# Binder replacements against a bacterial 2Fe-2S protein

The target is a bacterial 2Fe-2S iron-sulfur cluster-binding protein.

Target sequence: MAGDREFEVELARSGVTLRVPARTSILDVVESAGLADLGSCYQGTCGSCETKLLAGSPDHRDSVLSADERAAGASMMLCVSRCASPRLVLDL

Starting binder sequence: SSKAALARAAAEALRANGYPVRIIEMPRVVRARVRFRGRYINVDAFFDREGRLRIILGRHPRRPKPTPEDRAFHERHKALIEAEFAANQ

Structure prediction before any mutation:
């Protein structure tokens, strides 16, 4: 829905928390901060931006993860997926 | 494995063309980081959800758009990587 909400993402290894605006991807925010260089397709199809999820509820929008991988909740694609909780914690 | 075969194919195709290349294996993508015309570009290979090999020129929003020379390089080496991968299966 065009009503995507902003949320926070904590980068556990970097020790920073970033705000992800409603119209900006997690990947764009973390790459603009110089904290990752993971992107390739930016369309949720290649998997290059896959990042381990340490906490929070992802809103998966990719075409990469299987149903079992989505259920396990161990990772997410930063270029297209968002957050269903107020906050995510990523292994970055 | 298929990813390892893909990494070998990418390395052989690019080495045969004389470009300095570093292969970076990511969980789902094999990245060939290539020194080309004084800068680095990424040629990224992966299998899509249908199991088909995809090879794309990696884009970063804050880097300049690919030049016609970058695209020509990509198209030539995409075909070579595909051929080398097929020969090793």
């Amino acid at each position: 829905m065009a009503g995507d909400r902003e949320f926070e993402v904590e980068l556990a290894r970097s020790g920073v928390t970033l705000r992800v605006p409603a119209r900006t991807s997690i990947l764009d925010v973390v790459e603009s901060a110089g904290l990752a260089d993971l992107g390739s397709c930016y369309q949720g199809t290649c998997g290059s931006c896959e990042t381990k999820l340490l906490a929070g509820s992802p809103d998966h929008r990719d075409s990469v993860l299987s149903a079992d991988e989505r259920a396990a909740g161990a990772s997410m694609m930063l270029c297209v997926s968002r957050c269903a909780s107020p906050r995510l914690v990523l292994d970055l | 494995s298929s990813k390892a075969a893909l990494a070998r194919a990418a390395a052989e195709a690019l080495r045969a063309n004389g470009y300095p290349v570093r292969i970076i294996e990511m969980p789902r993508v094999v990245r060939a980081r290539v020194r080309f015309r004084g800068r680095y570009i990424n040629v990224d290979a992966f299998f899509d959800r249908e199991g088909r090999l995809r090879i794309i020129l990696g884009r970063h929003p804050r880097r300049p758009k690919p030049t016609p020379e970058d695209r020509a390089f990509h198209e030539r080496h995409k075909a070579l990587i595909e051929a080398e991968f097929a020969a090793n299966q």

All structures and effects described here are computational predictions, and none has been confirmed by experiment.

## 1. Trial R28I/R31A

The binder with R28I/R31A is predicted to fall far short of the starting design. Originally, binder Arg28 forms salt bridges with target Glu50 and Glu69 and lies against Gly47 and Val64, while binder Arg31 hydrogen-bonds to the target's Gly39 backbone. Neither new side chain can supply such polar contacts, and the variant has no reliable placement. Either replacement could be responsible.

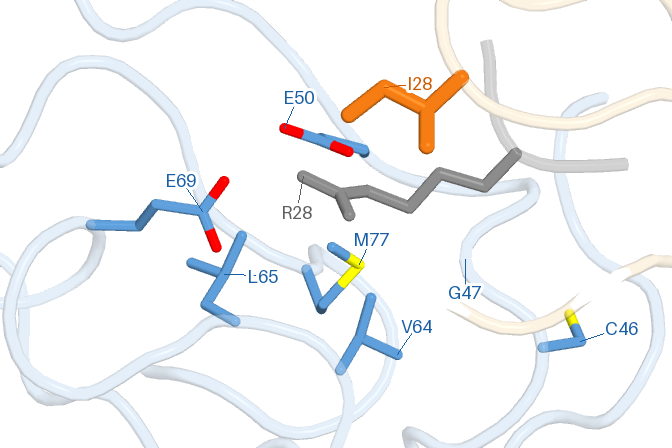
R28I near target Glu50, Val64 and Glu69, with the old side chain gray, the new one orange and target residues blue. Dashes in these pictures mark polar contacts in a single prediction; the text goes by what most predictions agree on, which may be fewer bonds.

## 2. Trial V29A

The V29A replacement reduces predicted affinity for the target. Binder Val29, on the second strand, rests against target Ser48. Alanine keeps that contact, but its lone methyl group probably fills the space less well than branched valine.

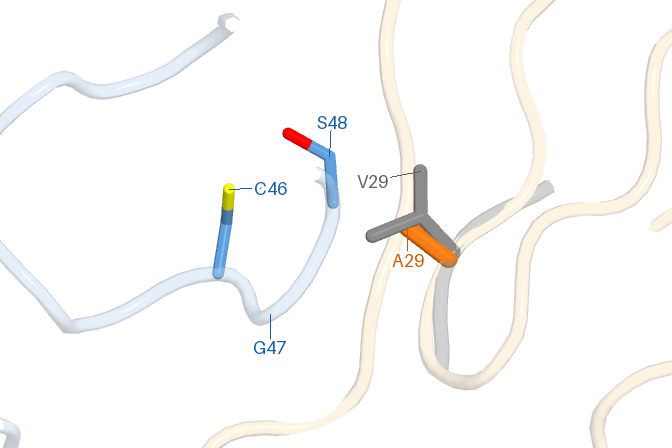
V29A beside target Cys46, Gly47 and Ser48.

## 3. Trial H60R

Given H60R, the model expects improved binding. Binder His60, in a loop, only grazes target Glu31, Asp37 and Tyr42, and arginine makes no lasting contact. Added positive charge near acidic residues may help, but no direct contact explains the gain. H60R is carried forward in the running best.

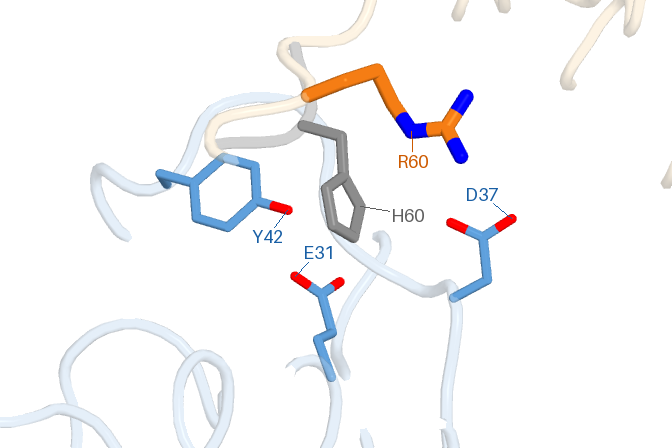
H60R with target Glu31, Asp37 and Tyr42.

## 4. Trial G58Y

With G58Y, the complex is predicted to form far less readily. Binder Gly58 just brushes target Ser40, and the tyrosine variant cannot be placed with confidence. A large ring may crowd the loop where neighboring binder Arg59 makes a backbone hydrogen bond to Ser40, or the loop may need glycine's flexibility.

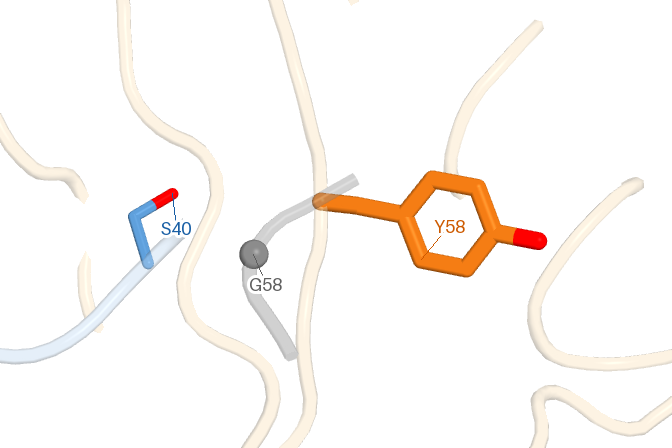
G58Y next to target Ser40.

## 5. Trial V29F/R49K

V29F/R49K is likely a large setback. At binder position 29, phenylalanine keeps valine's contacts with target Cys46 and Ser48 and also reaches Ser40. In a binder loop, Arg49 lies against target Ser63 and Val64, whereas lysine only skims Ser63. An oversized ring and looser loop packing are both plausible causes, and this trial cannot separate them.

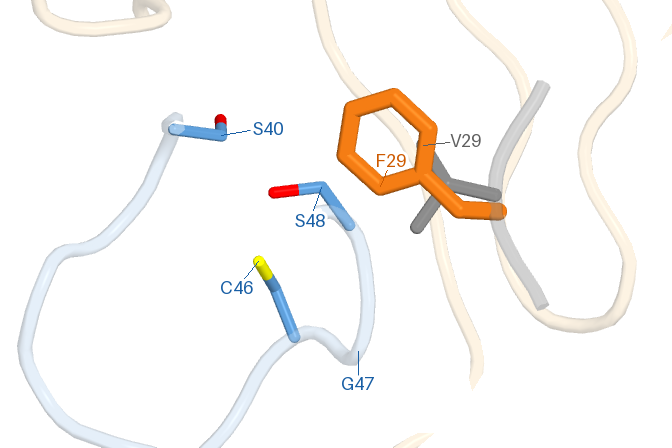
V29F among target Ser40, Cys46, Gly47 and Ser48.

## 6. Trial R28H/R62N

Carrying R28H/R62N, the binder is predicted to engage the target far less readily. In the running best, binder Arg28 pairs with target Glu50 and Glu69, and binder Arg62 with target Glu31. Histidine and asparagine are shorter and largely or wholly uncharged, and no dependable complex emerges. Loss of charge pairing is a likely cause, although each site's share is unknown.

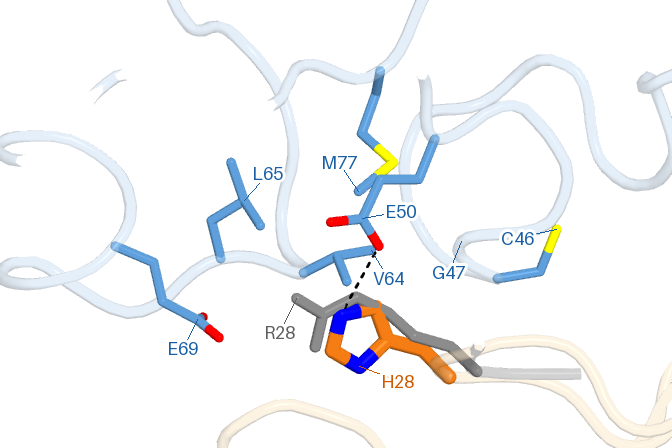
R28H near target Glu50, Val64 and Glu69.

## 7. Trial F46V/R62K

The binder with F46V/R62K is predicted to underperform the running best by a wide margin. Binder Phe46, on the third strand, covers target Cys46, and binder Arg62 meets the target helix at Glu31 and Ser32. The variant's position on the target is uncertain. Valine has less reach than the ring, and lysine keeps the charge but lacks arginine's flat hydrogen-bonding head, so either could matter.

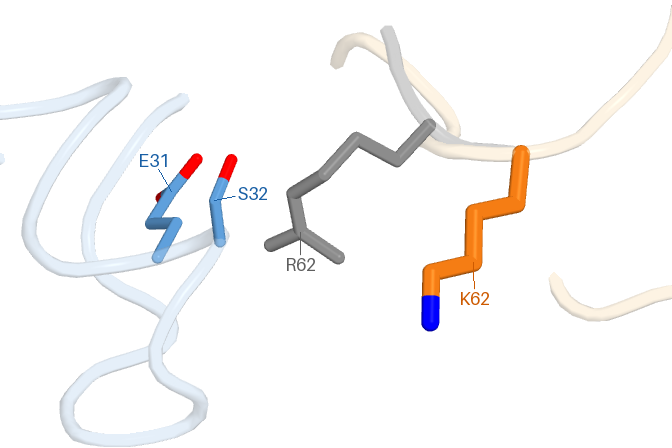
R62K beside target Glu31 and Ser32.

## 8. Trial R62L

The R62L replacement sharply reduces predicted affinity. Leucine at binder position 62 still touches target Ser32 but gives up both the packing and the salt bridge with Glu31. Elsewhere, binder Arg31 gains a salt bridge to target Asp37, and binder Arg49 is no longer close to the like-charged target Arg70. Neither shift compensates, which suggests that arginine's pairing with Glu31 is important.

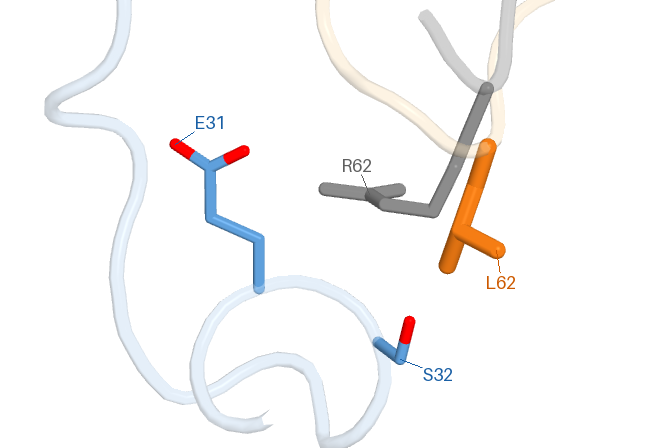
R62L beside target Glu31 and Ser32.

## 9. Trial R28Y

Given R28Y, the model expects greatly diminished binding. Binder Arg28 packs against target Glu50 and Val64 and bridges to Glu50 and Glu69, while the tyrosine variant yields no trustworthy arrangement. Tyrosine offers bulk and a hydroxyl but no positive charge. With this position changed alone, and in line with the isoleucine and histidine variants, the acidic patch appears to need a long cationic side chain.

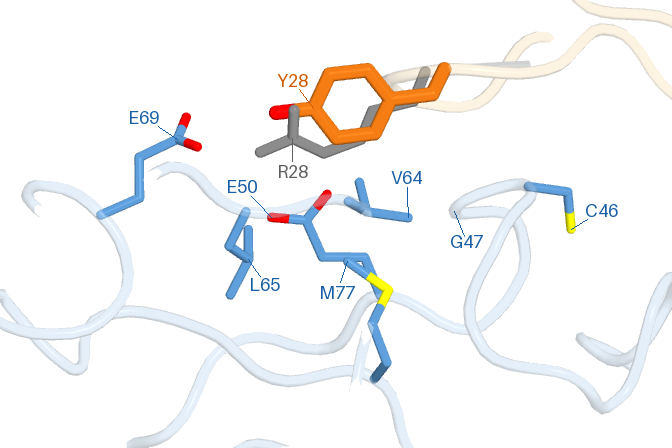
R28Y near target Glu50, Val64 and Glu69.

## 10. Trial R35P/R59L

With R35P/R59L, the complex is predicted to form less readily. Binder position 35 has no persistent target contact with either residue, though proline could distort its strand. Binder Arg59 lies on target Tyr42 and shares a backbone hydrogen bond with Ser40; leucine keeps neither, and binder Pro61 also leaves Tyr42.

New polar contacts join binder Arg31 and Asn42 to target Asp37, and binder Arg60 to the target's Gly39 backbone. They apparently fail to offset the losses, and either replacement could drive the rearrangement.

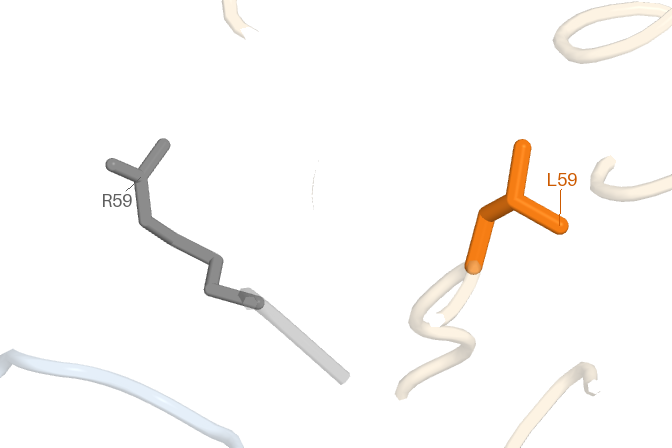
R59L, with the old binder overlaid on the new pose and no target residue near enough to draw.

## 11. Trial I23L

I23L is likely an improvement. Binder position 23, on the first strand, makes no sustained target contact as isoleucine or leucine, so the contacts do not explain the gain. A change in the binder's internal packing is one possibility. I23L joins H60R in the running best.

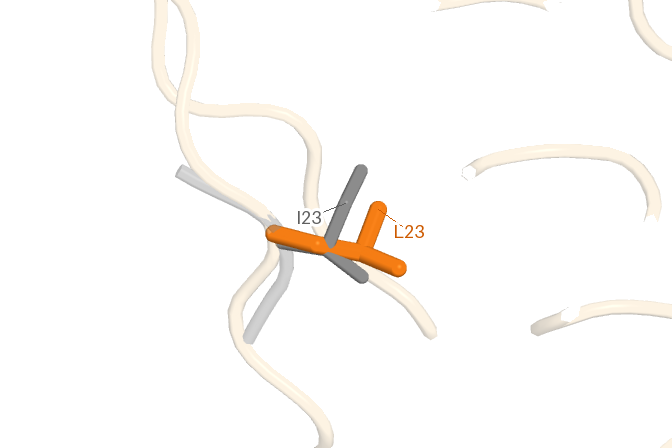
I23L, with no target residue near enough to draw.

## 12. Trial F85Y

Carrying F85Y, the binder is predicted to engage the target about as before. Binder position 85 lies in the second helix, and neither ring has a stable contact with the target. The added hydroxyl seems to be tolerated, but the running best keeps phenylalanine.

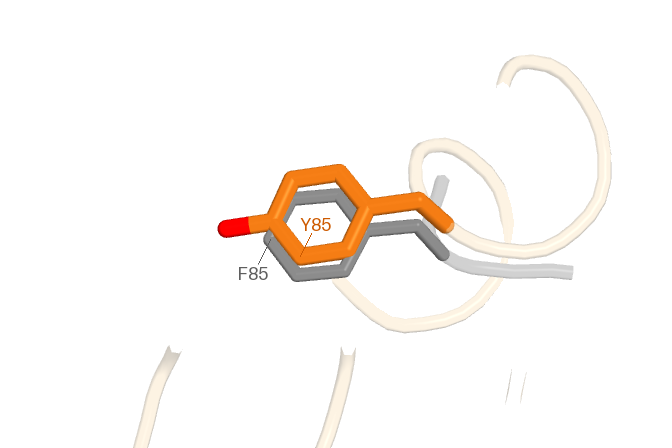
F85Y, with no target residue within drawing range.

## 13. Trial P61G

The binder with P61G is predicted to underperform the running best. Binder Pro61 rests on target Tyr42, and glycine trades that packing for a backbone hydrogen bond to the same residue. Binder Val29 gains contact with target Cys46, but binder Met26 leaves target Leu38, and binder Arg62 loses its salt bridge to target Glu31. Proline probably both covers the tyrosine and stiffens the loop that presents Arg62.

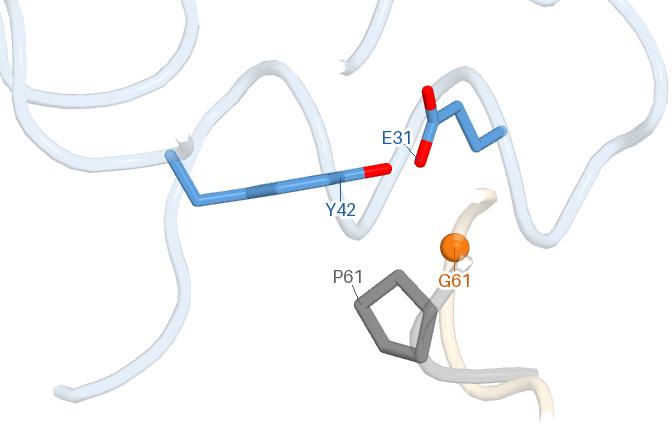
P61G with target Glu31 and Tyr42.

## 14. Trial R33Y/F46M

The R33Y/F46M replacements greatly reduce predicted affinity. Binder Arg33 forms a salt bridge with target Asp37, which tyrosine cannot reproduce, and flexible methionine may cover target Cys46 less well than binder Phe46 does. The model finds no convincing placement. As with F46V, the accompanying replacement leaves the ring's own contribution unresolved.

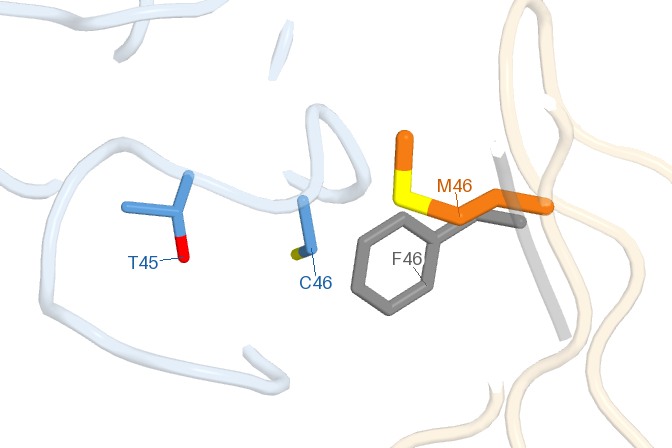
F46M beside target Thr45 and Cys46.

## 15. Trial V29F/I56R

Given V29F/I56R, the model expects much weaker binding. Binder Val29 contacts target Ser48, and binder Ile56, on the fourth strand, sits against target Ser40 and Cys41. The variant does not dock reliably. Both replacements enlarge a compact hydrophobic side chain, and arginine adds a charge, so crowding at either site is plausible.

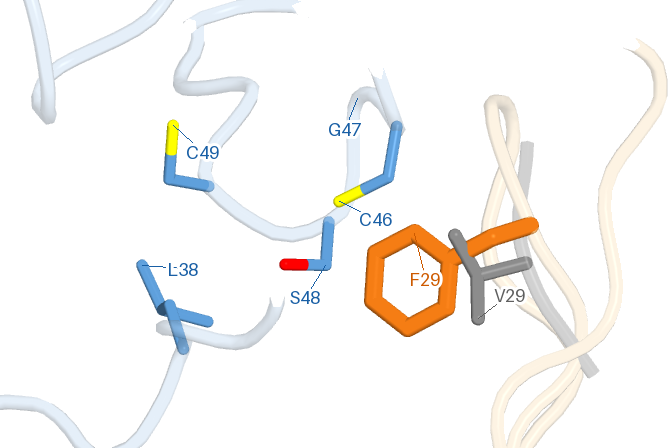
V29F, with the variant overlaid on the earlier design's pose, near target Leu38, Cys46, Gly47, Ser48 and Cys49.

## 16. Trial H74F/F85Y

With H74F/F85Y, the complex is predicted to form more readily. Both positions lie in the binder's second helix and have no lasting target contact before or after, although binder Asp44 gains packing against target Ser40. F85Y alone is neutral on the same background, which points to H74F or to the combination. The effect is presumably indirect, perhaps through the binder's fold. Both replacements enter the running best.

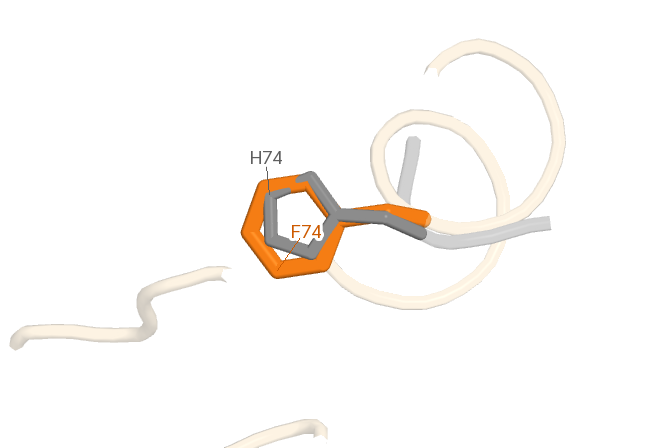
H74F, with no target residue near enough to draw.

## 17. Trial S1G

S1G is likely to make little difference. The binder's first residue has no consistent target contact as serine or glycine. A salt bridge appears between binder Arg62 and target Asp28 without a clear predicted benefit, and the replacement is not kept.

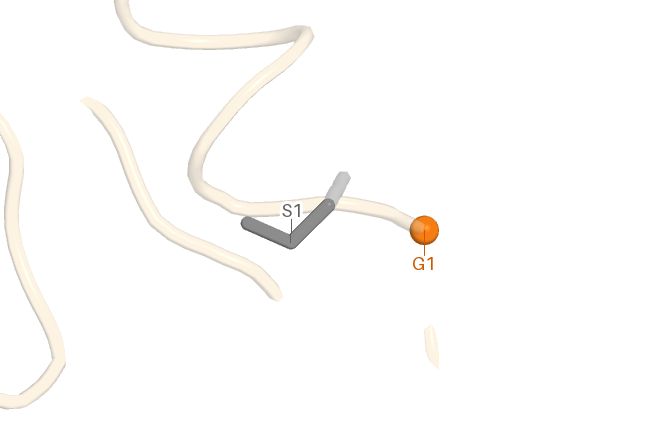
S1G, with the old binder overlaid on the new pose and no target residue within drawing range.

## 18. Trial R49S

Carrying R49S, the binder is predicted to engage the target about as readily as the running best. Binder Arg49 touches target Ser63 and hydrogen-bonds to the Leu65 backbone, but also sits near the positive charge of target Arg70. Serine retains only a glancing contact with Ser63. Lost contacts and relieved repulsion may cancel, or the position may contribute little. Arg49 stays.

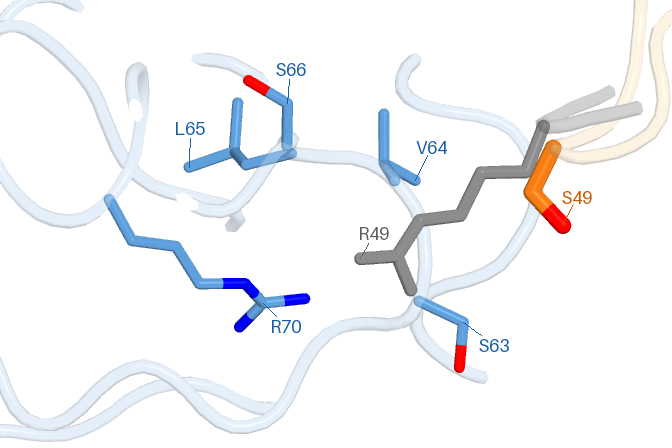
R49S near target Ser63, Leu65 and Arg70.

## 19. Trial V29F

The binder with V29F is predicted to fall far below the running best. Where binder Val29 touches target Ser48, phenylalanine also reaches Ser40 and Cys46. However, binder Arg31 loses its hydrogen bond to the target's Asp37 backbone, and binder Asp44 stops packing against target Ser40. The ring seems to disturb neighboring contacts, which could also account for the outcomes of trials 5 and 15.

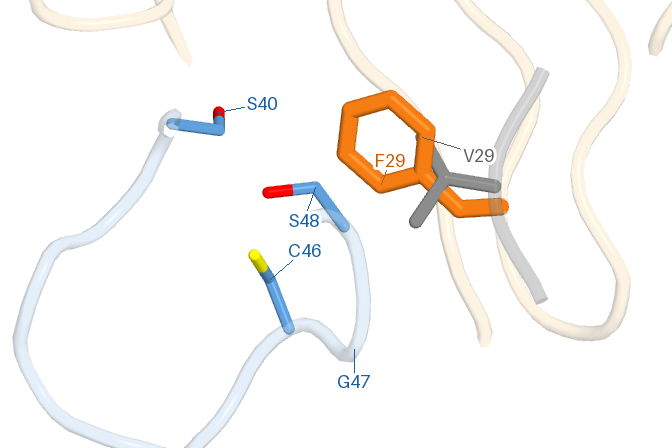
V29F among target Ser40, Cys46, Gly47 and Ser48.

## Final design and target preferences

The best design overall carries I23L/H60R/H74F/F85Y. It has a confidently modelled interface and is predicted to bind far better than the starting design, although none of its replaced residues contacts the target steadily.

Final binder sequence: SSKAALARAAAEALRANGYPVRLIEMPRVVRARVRFRGRYINVDAFFDREGRLRIILGRRPRRPKPTPEDRAFFERHKALIEAEYAANQ

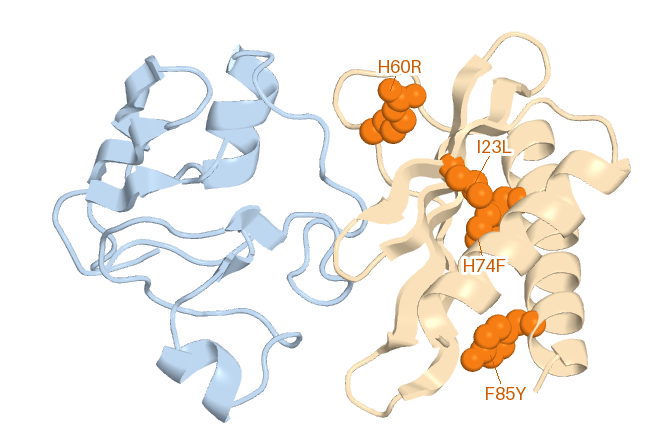
The final complex, with the target pale blue, the binder pale orange and side chains that differ from the start as orange spheres.

The predictions favor arginines facing the target's acidic residues. Single replacements support binder Arg28 against target Glu50 and Glu69, and binder Arg62 against target Glu31. Binder Arg31 and Arg33, which engage the backbone of target Asp37 to Gly39 and the Asp37 side chain respectively, also look useful but are tested only in paired replacements. Binder Arg49, near target Arg70, appears dispensable.

Along the target's cysteine-rich loop, the predictions favor a close fit. Binder position 29 suits a medium, branched side chain against target Ser48, with valine ahead of both alanine and phenylalanine. Binder position 58 prefers glycine to tyrosine, and position 61 suits a rigid proline against target Tyr42. Hydrophobic binder Phe46 and Ile56 cover target Cys46 and Cys41, and binder Arg59 meets target Ser40 and Tyr42, though none is tested alone. Binder Met26, on target Leu38 and Ser48, and binder Asp44, hydrogen-bonded to target Ser40, complete the interface and remain untested.

Overall, the predictions argue against removing the paired charges, loosening the binder loop at position 61 or adding large rings at positions 29 and 58. They favor preserving this contact surface and seeking gains at its edge and in the supporting fold.